A nanobody against a Flavobacterium sensor histidine kinase

The target is a sensor histidine kinase from Flavobacterium; the sequence shown may be only one domain of it.

Target sequence: NSRKIAHGLLPPVLDKFGLHAGVEELCLEFNSSKLMSVNYENHVSFDILDNDRHLHVFRILQELMNNSLRHGKATVISILFENDKDGKICYYSDNGIGFDLTKYKNQKGLGMKNIESRVAFLKGTIAMNSSINNGISVVFNF

Starting nanobody (VHH) sequence: QVQLQESGGGLVQPGGSLRLSCAASGTIFKYNLTGWYRQAPGKERELVASIASNGSTNYAESVEGRFTISRDNVKNTLYLQMNSLKPEDTAMYYCRDFNRNSWGQGTQVTVSS

Structure prediction before any mutation:
């Protein structure tokens, strides 16, 4: 059982029921604070046999959501999965305070470097837009 | 690519009302975080109101109680009903899809006696 030792590496719901169920549970966790609203919509069918790849997607979302809550002062998060012509795409946005992209390019935080590394591992690309008081918008494919 | 087009701006007296509309070329208001921003001359663009996919709304303190954001998912249109308008509400108003970071070209609202 190649996945047994990974209980600490794979969330149980993701491992057993796939990415969609894992993201639903993650959203419920954040919504339970009542300090914010996470709006999640999924138009993609995820193959449970791809859970190794889907763990990376889960970790990207987890990091983005933590950033929105703890650093962005966001009260709303929107997550949308759609099919793209060459794969799958995730749209992530929040209504937080945003940040200056020019300063971000000069000194990326550890969390954002990890997000970029995971997207690269998935052989996808990532685009980010933000400015002061305009929240954050992130698009990545996988 | 989704395109956004605002309409409904104009000149109005203090205390009056206007309804802004934002038409989208694709289905976005049902699923995306969307909203209205405004920018007065010499000021930074500011968020006025937003509506999430579940229908929940948020408002800037300066417009709460006077402005109402709503949507029509069948017509794929976002609305901003603006009541009890003040000279301070004078600005270019922009529709935004947060998910795709798409903006309309804006519609001017001018409140003047």
């Amino acid at each position: 059982n190649s996945r047994k030792i990974a209980h600490g590496l794979l969330p149980p719901v993701l491992d057993k029921f796939g990415l969609h169920a894992g993201v639903e549970e993650l959203c419920l966790e954040f919504n339970s604070s009542k300090l914010m609203s996470v709006n999640y919509e999924n138009h993609v069918s995820f193959d449970i046999l791809d859970n190794d790849r889907h763990l990376h997607v889960f970790r990207i979302l987890q990091e983005l959501m933590n950033n929105s809550l703890r650093h962005g002062k966001a009260t709303v998060i929107s997550i949308l999965f759609e099919n793209d012509k060459d794969g799958k795409i995730c749209y992530y946005s929040d209504n937080g305070i945003g940040f200056d992209l020019t300063k971000y390019k000069n000194q990326k935080g550890l969390g954002m470097k990890n997000i970029e590394s995971r997207v690269a591992f998935l052989k996808g690309t990532i685009a980010m837009n933000s400015s002061i008081n305009n929240g954050i918008s992130v698009v990545f494919n996988f | 690519q989704v395109q956004l087009q605002e309409s409904g701006g104009g000149l109005v007296q203090p205390g009056g009302s206007l309804r802004l509309s934002c038409a989208a070329s694709g289905t976005i208001f049902k699923y995306n975080l969307t909203g209205w921003y405004r920018q007065a001359p010499g000021k930074e663009r500011e968020l006025v109101a937003s509506i999430a996919s579940n229908g929940s709304t948020n408002y800037a303190e300066s417009v709460e109680g006077r402005f109402t954001i709503s949507r029509d998912n069948v017509k794929n249109t976002l609305y901003l009903q603006m009541n009890s308008l003040k000279p301070e509400d004078t600005a270019m108003y922009y529709c935004r899809d947060f998910n795709r970071n798409s903006w309309g070209q804006g519609t001017q609202v001018t409140v003047s006696s």

Every structure and binding outcome described here was estimated by computation from predicted interfaces, and none has been measured. Residues are numbered sequentially along each chain.

1. The first step made the swap N58K in CDR2, the second of the binder's three variable loops. The N58K variant should bind the target far less tightly than the parent, according to the prediction, so the parent stayed as it was. In the parent, the binder's N58 sat at the edge of the interface, only lightly touching T75, V76 and N95 of the target. The variant could not be modelled with confidence, so no contacts can be read for K58. A likely reason is charge: lysine brings a positive charge to a spot where the neighbors are polar or nonpolar, with no acidic residue among them to pair with it.

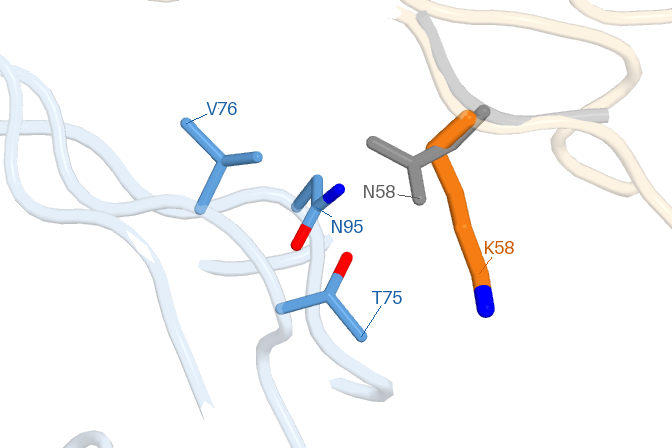
N58K in CDR2, with the old side chain in gray, the new one in orange and target residues T75, V76 and N95 in blue. In every panel, a dashed line is a polar contact in that particular model; the text counts only contacts that most of the models share.

2. The next step stayed in CDR2 with the swap S56I. S56I against the target: predicted to be strongly unfavorable. The parent was kept. The binder's S56 made only slight contact with S37 of the target, and I56 was modelled making the same slight contact. Isoleucine is larger than serine and cannot hydrogen bond through its side chain, but neither fact shows up as a changed contact. The contacts therefore do not explain the size of the predicted loss.

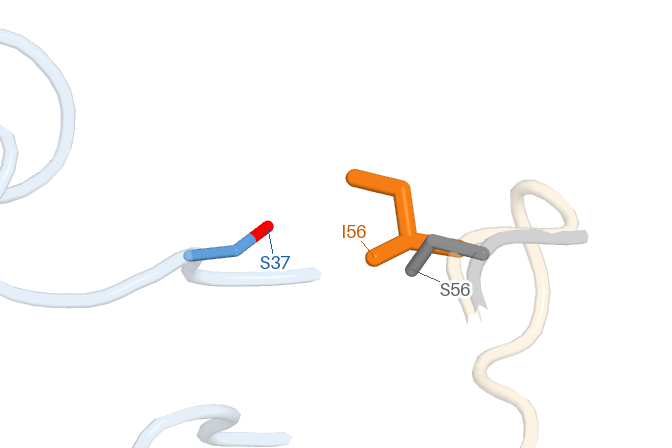
S56I in CDR2, shown with target residue S37.

3. This step paired two swaps in CDR3, F98S/R100L. For the binder in complex with the target, the double variant is predicted to be a strongly affinity-reducing change, and the parent was retained. In the parent, F98 packed against D94 and N95 of the target, while its backbone hydrogen bonded to S137. R100 formed a salt bridge with the target's E82 and packed against Y91. The variant had no reliable modelled pose. Serine lacks the aromatic ring of F98 and leucine lacks the charge of R100, so either loss could plausibly hurt. Because the swaps came together, the blame cannot be divided between them.

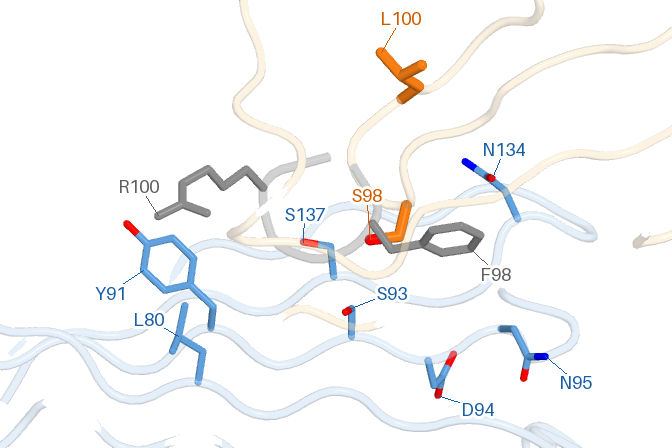
F98S/R100L in CDR3, shown with target residues L80, Y91, S93, D94, N95, N134 and S137.

4. Here one swap fell in CDR1 and the other in CDR3: Y31I/N101T. The Y31I/N101T variant should bind the target much less tightly than the parent, by the model's estimate, and it was not carried forward. The parent's Y31 lay against E41 and H43 of the target, and N101 lay against N129. Neither new side chain could be placed with confidence. Isoleucine keeps some nonpolar bulk but loses tyrosine's aromatic ring and hydroxyl, which may matter beside polar and charged neighbors. Threonine at 101 is also a change, though, and this pair does not show which swap did the harm.

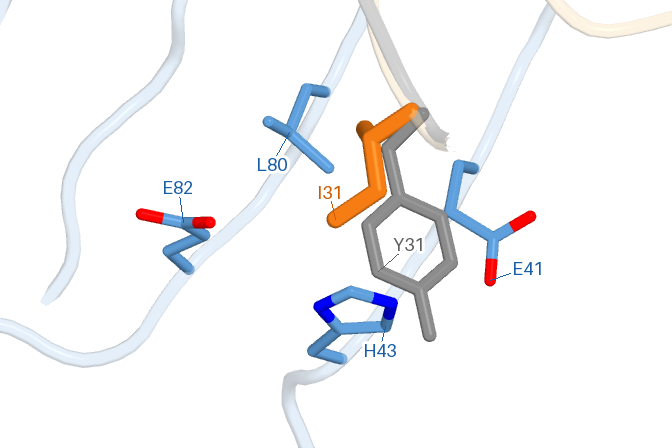
Y31I, laid onto the pose of the earlier design, shown with target residues E41, H43, L80 and E82.

5. In CDR3, N99 was replaced by methionine, N99M. N99M against the target: strongly unfavorable, as predicted. The parent stood. N99 had hydrogen bonded to S78 and S93 of the target. M99 instead packed against S78, I79, L80 and Y91, so the new side chain was well buried but no longer made those hydrogen bonds. Elsewhere, the hydrogen bond from the binder's S53 to the target's N39 also disappeared. The likely lesson is one of polarity: methionine cannot replace asparagine's hydrogen bonds to the serines, and the added nonpolar packing did not appear to make up for them.

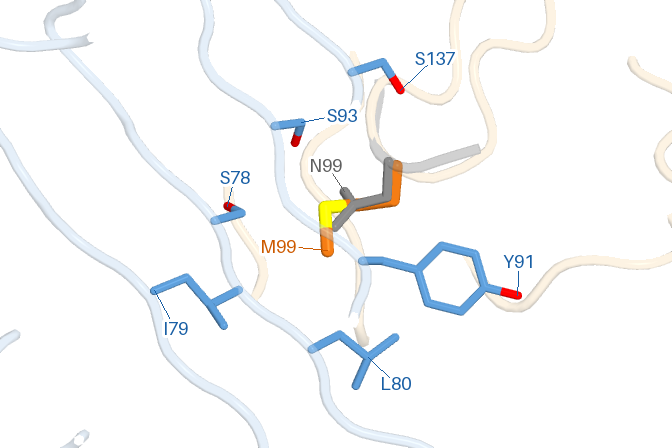
N99M in CDR3, shown with target residues S78, I79, L80, Y91, S93 and S137.

6. This step returned to position 58 in CDR2 with the swap N58Q. For the binder in complex with the target, N58Q is predicted to be an affinity-enhancing change, and the variant became the new parent. N58 had only grazed T75, V76 and N95 of the target. Q58 was modelled hydrogen bonding to T75 and N95 and packing against V76. Glutamine has the same amide group as asparagine on a longer side chain, so the probable gain is reach without added charge. That also fits the predicted loss with lysine here, which is long but positively charged.

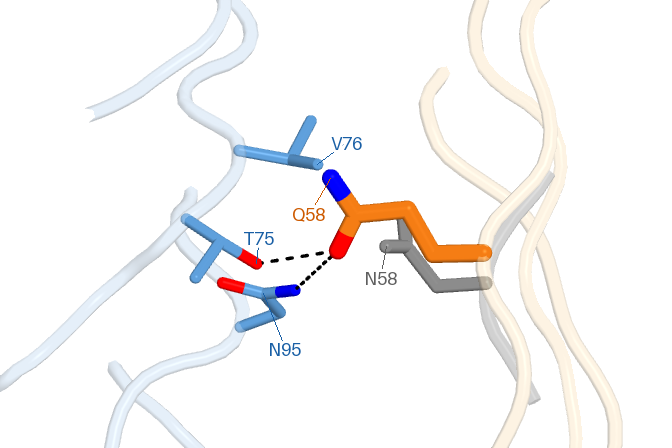
N58Q in CDR2, shown with target residues T75, V76 and N95.

7. The arginine at position 96 in CDR3 was swapped for leucine, R96L. The R96L variant should bind the target far less tightly than the parent, the prediction says, so the parent remained in place. In that parent, the side chain of R96 hydrogen bonded to the backbone of the target's N134 and to S137. No dependable pose was obtained for L96. Leucine's side chain is nonpolar and cannot form hydrogen bonds, so the loss of both interactions is a reasonable explanation.

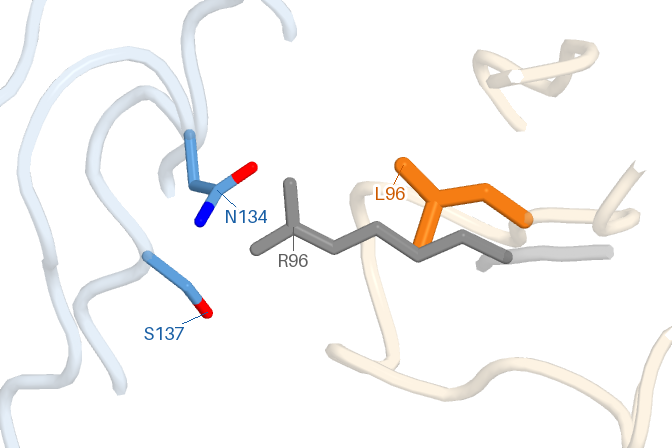
R96L in CDR3, shown with target residues N134 and S137.

8. Next came R100F, also in CDR3. R100F against the target: unfavorable by a wide margin, in the model's estimate. The parent was kept. R100 paired its positive charge with the target's E82, hydrogen bonded to Y91 and packed against the same tyrosine. The model gave no trustworthy placement for F100. Phenylalanine could in principle still pack beside an aromatic residue, but it has no charge to offer E82, and that is the likeliest cost. With R100 changed alone, this step shows that the position is sensitive by itself, at least in the predictions.

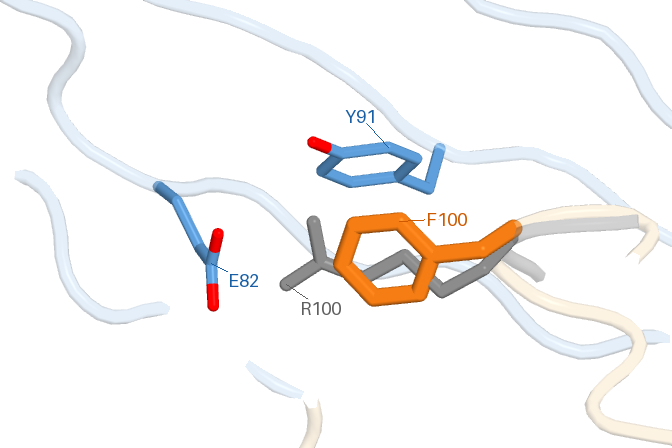
R100F, laid onto the pose of the earlier design, shown with target residues E82 and Y91.

9. At the far end of CDR3, N101 was swapped for tyrosine, N101Y. For the binder in complex with the target, N101Y is predicted to be a strongly affinity-reducing change, and it was not adopted. N101 had packed against N129 and S137 of the target. Y101 touched more of the surface, packing against N129, S130 and S137 and hydrogen bonding to S131 through both its side chain and its backbone. Yet the binder lost contacts nearby and farther off: the backbone hydrogen bond from N54 to N39, the one from R96 to S137, and the backbone hydrogen bond from F98 to S137. Tyrosine's bulk may have disturbed the neighboring contacts, at a greater cost than its own new ones repaid.

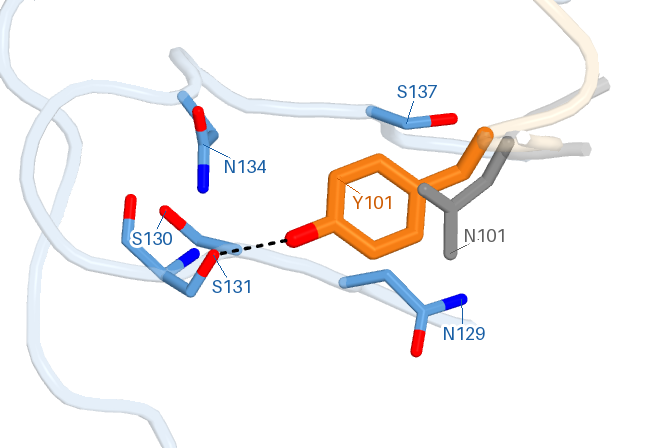
N101Y in CDR3, shown with target residues N129, S130, S131, N134 and S137.

10. The swap A52P changed a small side chain in CDR2. The A52P variant should bind the target more tightly than the parent, on the computed ranking, and it was carried forward as the new parent. A52 had made only slight contact with N39 and V76 of the target, whereas P52 packed firmly against both. Proline is larger than alanine and still nonpolar, so it probably covers V76 better.

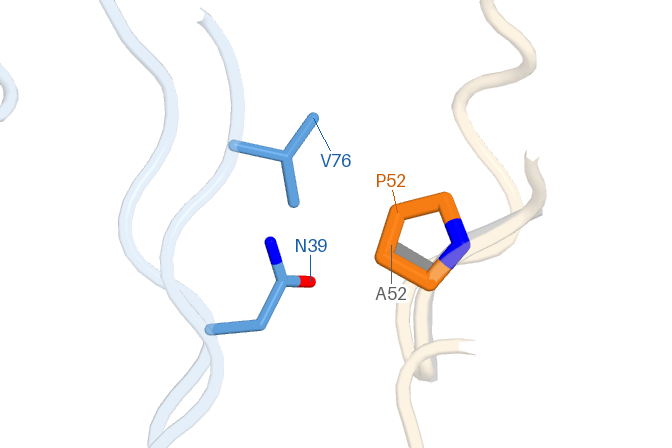
A52P in CDR2, shown with target residues N39 and V76.

11. Two neighboring CDR3 positions changed together in F98H/N99K. F98H/N99K against the target: predicted to be highly unfavorable. The parent was retained. F98 had packed against D94 and N95, with its backbone hydrogen bonded to S137; N99 had hydrogen bonded to S78 and S93 and packed against Y91. All of these are target residues. Neither replacement had a confident modelled position. Lysine is longer than asparagine and charged, which may suit the serines poorly, and histidine is more polar than phenylalanine. The two effects cannot be separated here.

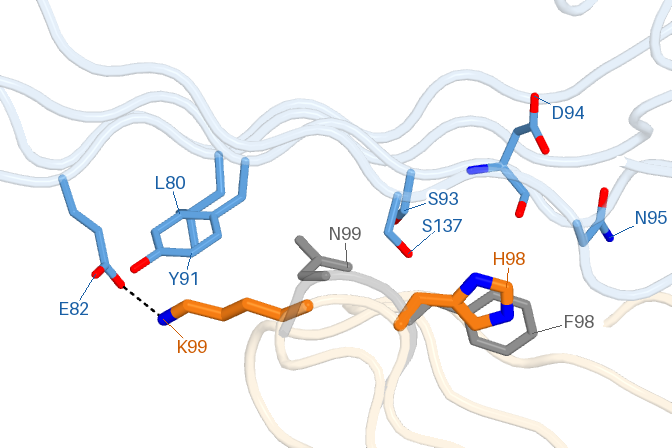
F98H/N99K in CDR3, shown with target residues L80, E82, Y91, S93, D94, N95 and S137.

12. CDR1 was revisited with Y31N alone. For the binder in complex with the target, Y31N is predicted to be a strongly affinity-reducing change, so the parent did not move. Y31 had packed against E41, H43 and L80 of the target. N31 could not be placed reliably. Asparagine is polar but much smaller and has no aromatic ring, so the probable loss is tyrosine's broad packing surface. This swap, made by itself, indicates that position 31 matters in its own right.

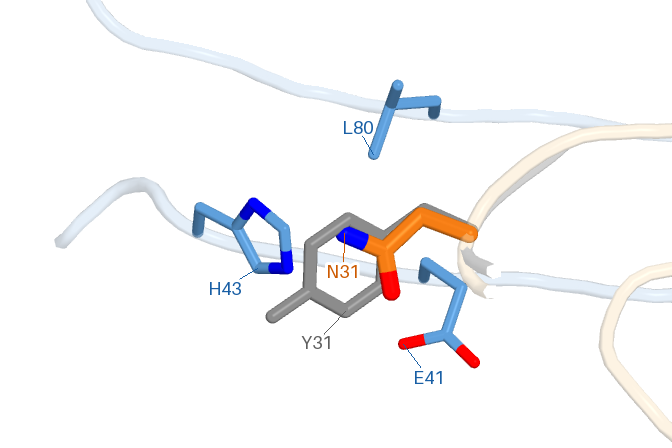
Y31N, laid onto the pose of the earlier design, shown with target residues E41, H43 and L80.

13. This step joined a CDR1 swap to a CDR2 swap, N32T/S50D. The N32T/S50D variant should bind the target more tightly than the parent, as modelled, and it became the new parent. T32 touched S78 and L80 of the target as lightly as N32 had. S50 had only brushed N95, while D50 hydrogen bonded to it. Elsewhere, the binder's R100 regained its salt bridge with E82, which had been missing from the parent's modelled contacts, and Y31 no longer packed against L80. The new hydrogen bond makes S50D the more visible candidate for the gain, but the swaps were not tested apart.

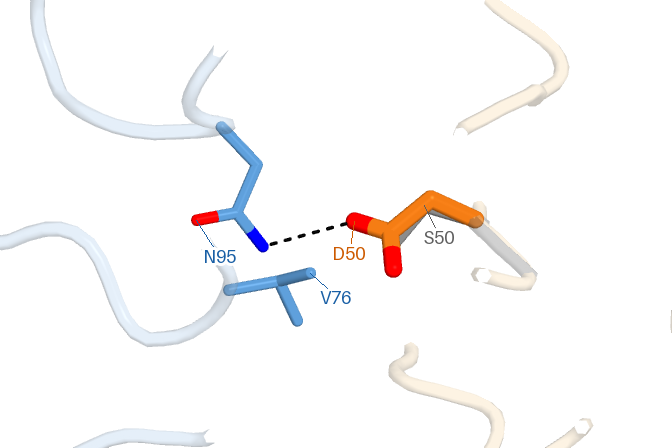
S50D in CDR2, shown with target residues V76 and N95.

14. The swaps P52D/F98L altered CDR2 and CDR3 at once. P52D/F98L against the target: strongly unfavorable, by prediction. The parent was kept. P52 had packed against the target's N39 and V76; F98 had packed against N95, with its backbone hydrogen bonded to S137. The variant yielded no confident pose. Aspartate would set a negative charge beside nonpolar V76, and leucine lacks an aromatic ring, so either change might contribute. The pair leaves their shares unknown.

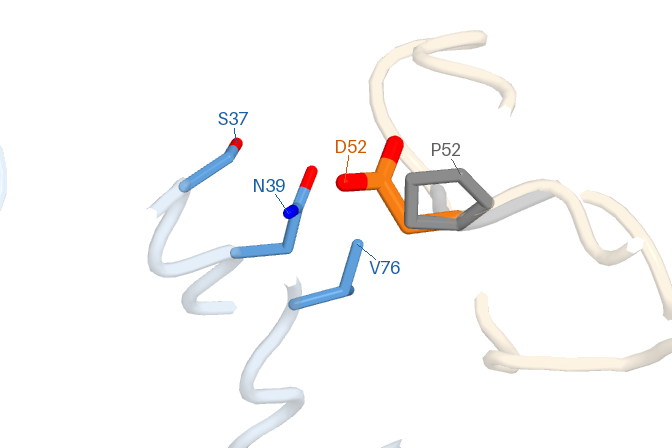
P52D, laid onto the pose of the earlier design, shown with target residues S37, N39 and V76.

15. The last step placed an acidic residue in CDR1, T32D. For the binder in complex with the target, T32D is predicted to be an affinity-neutral change, and the parent was kept. D32 touched S78 and L80 of the target as lightly as T32 had. The binder's R100 gained a hydrogen bond to Y91, but this brought no predicted improvement overall. With so little contact at position 32, its side chain probably has little influence.

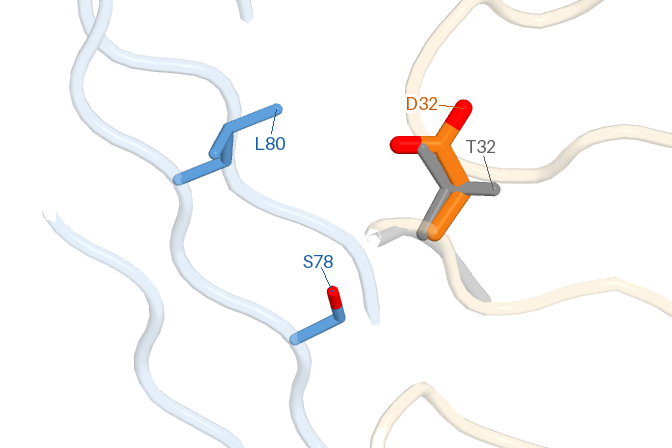
T32D in CDR1, shown with target residues S78 and L80.

The best design overall was the one reached at step 13. It carries N32T, S50D, A52P and N58Q, and is predicted to bind far more tightly than the starting nanobody.

Final sequence: QVQLQESGGGLVQPGGSLRLSCAASGTIFKYTLTGWYRQAPGKERELVADIPSNGSTQYAESVEGRFTISRDNVKNTLYLQMNSLKPEDTAMYYCRDFNRNSWGQGTQVTVSS

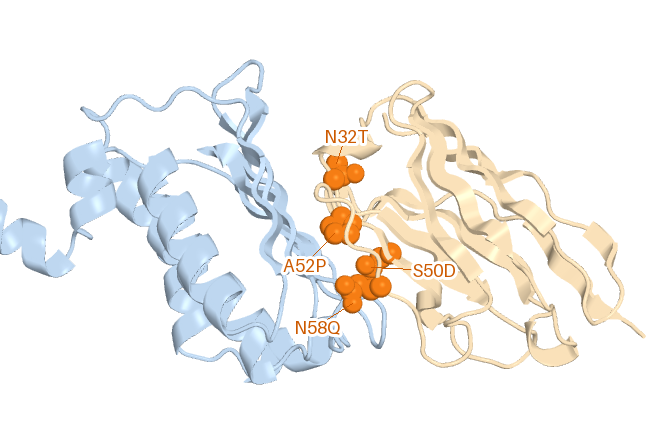
The whole final complex, with the target in pale blue, the binder in pale orange and the side chains that differ from the start as orange spheres.

What this target wants from a binder, as far as the predictions go, is a polar CDR3 with well-matched charge, supported by close-fitting CDR1 and CDR2 side chains. At position 100, they favor arginine, whose positive charge can pair with the target's E82. At 96, they favor a side chain that can hydrogen bond near N134 and S137, as arginine does. At 99, asparagine suits the serines S78 and S93, and methionine's extra packing was no substitute. At 101, the modest asparagine beside N129 was favored over bulky tyrosine. Phenylalanine at 98 looks worth keeping, though every swap there came with another.

In CDR1, tyrosine at 31 is favored for its aromatic surface against E41 and H43, while position 32 appears tolerant. In CDR2, proline at 52 fits against N39 and V76. Position 58 favors a long, uncharged polar side chain: glutamine did well and lysine badly, although in the final model Q58 keeps its packing on V76 and not its earlier hydrogen bonds. Aspartate at 50 can hydrogen bond to N95, but its benefit was seen only together with N32T. S53 and N54, never changed, also hydrogen bond to N39 in the final model.

The predictions advise against removing the arginines, trading N99's hydrogen bonds for nonpolar packing, or crowding position 101. They also disfavor isoleucine at 56, for reasons the contacts do not reveal.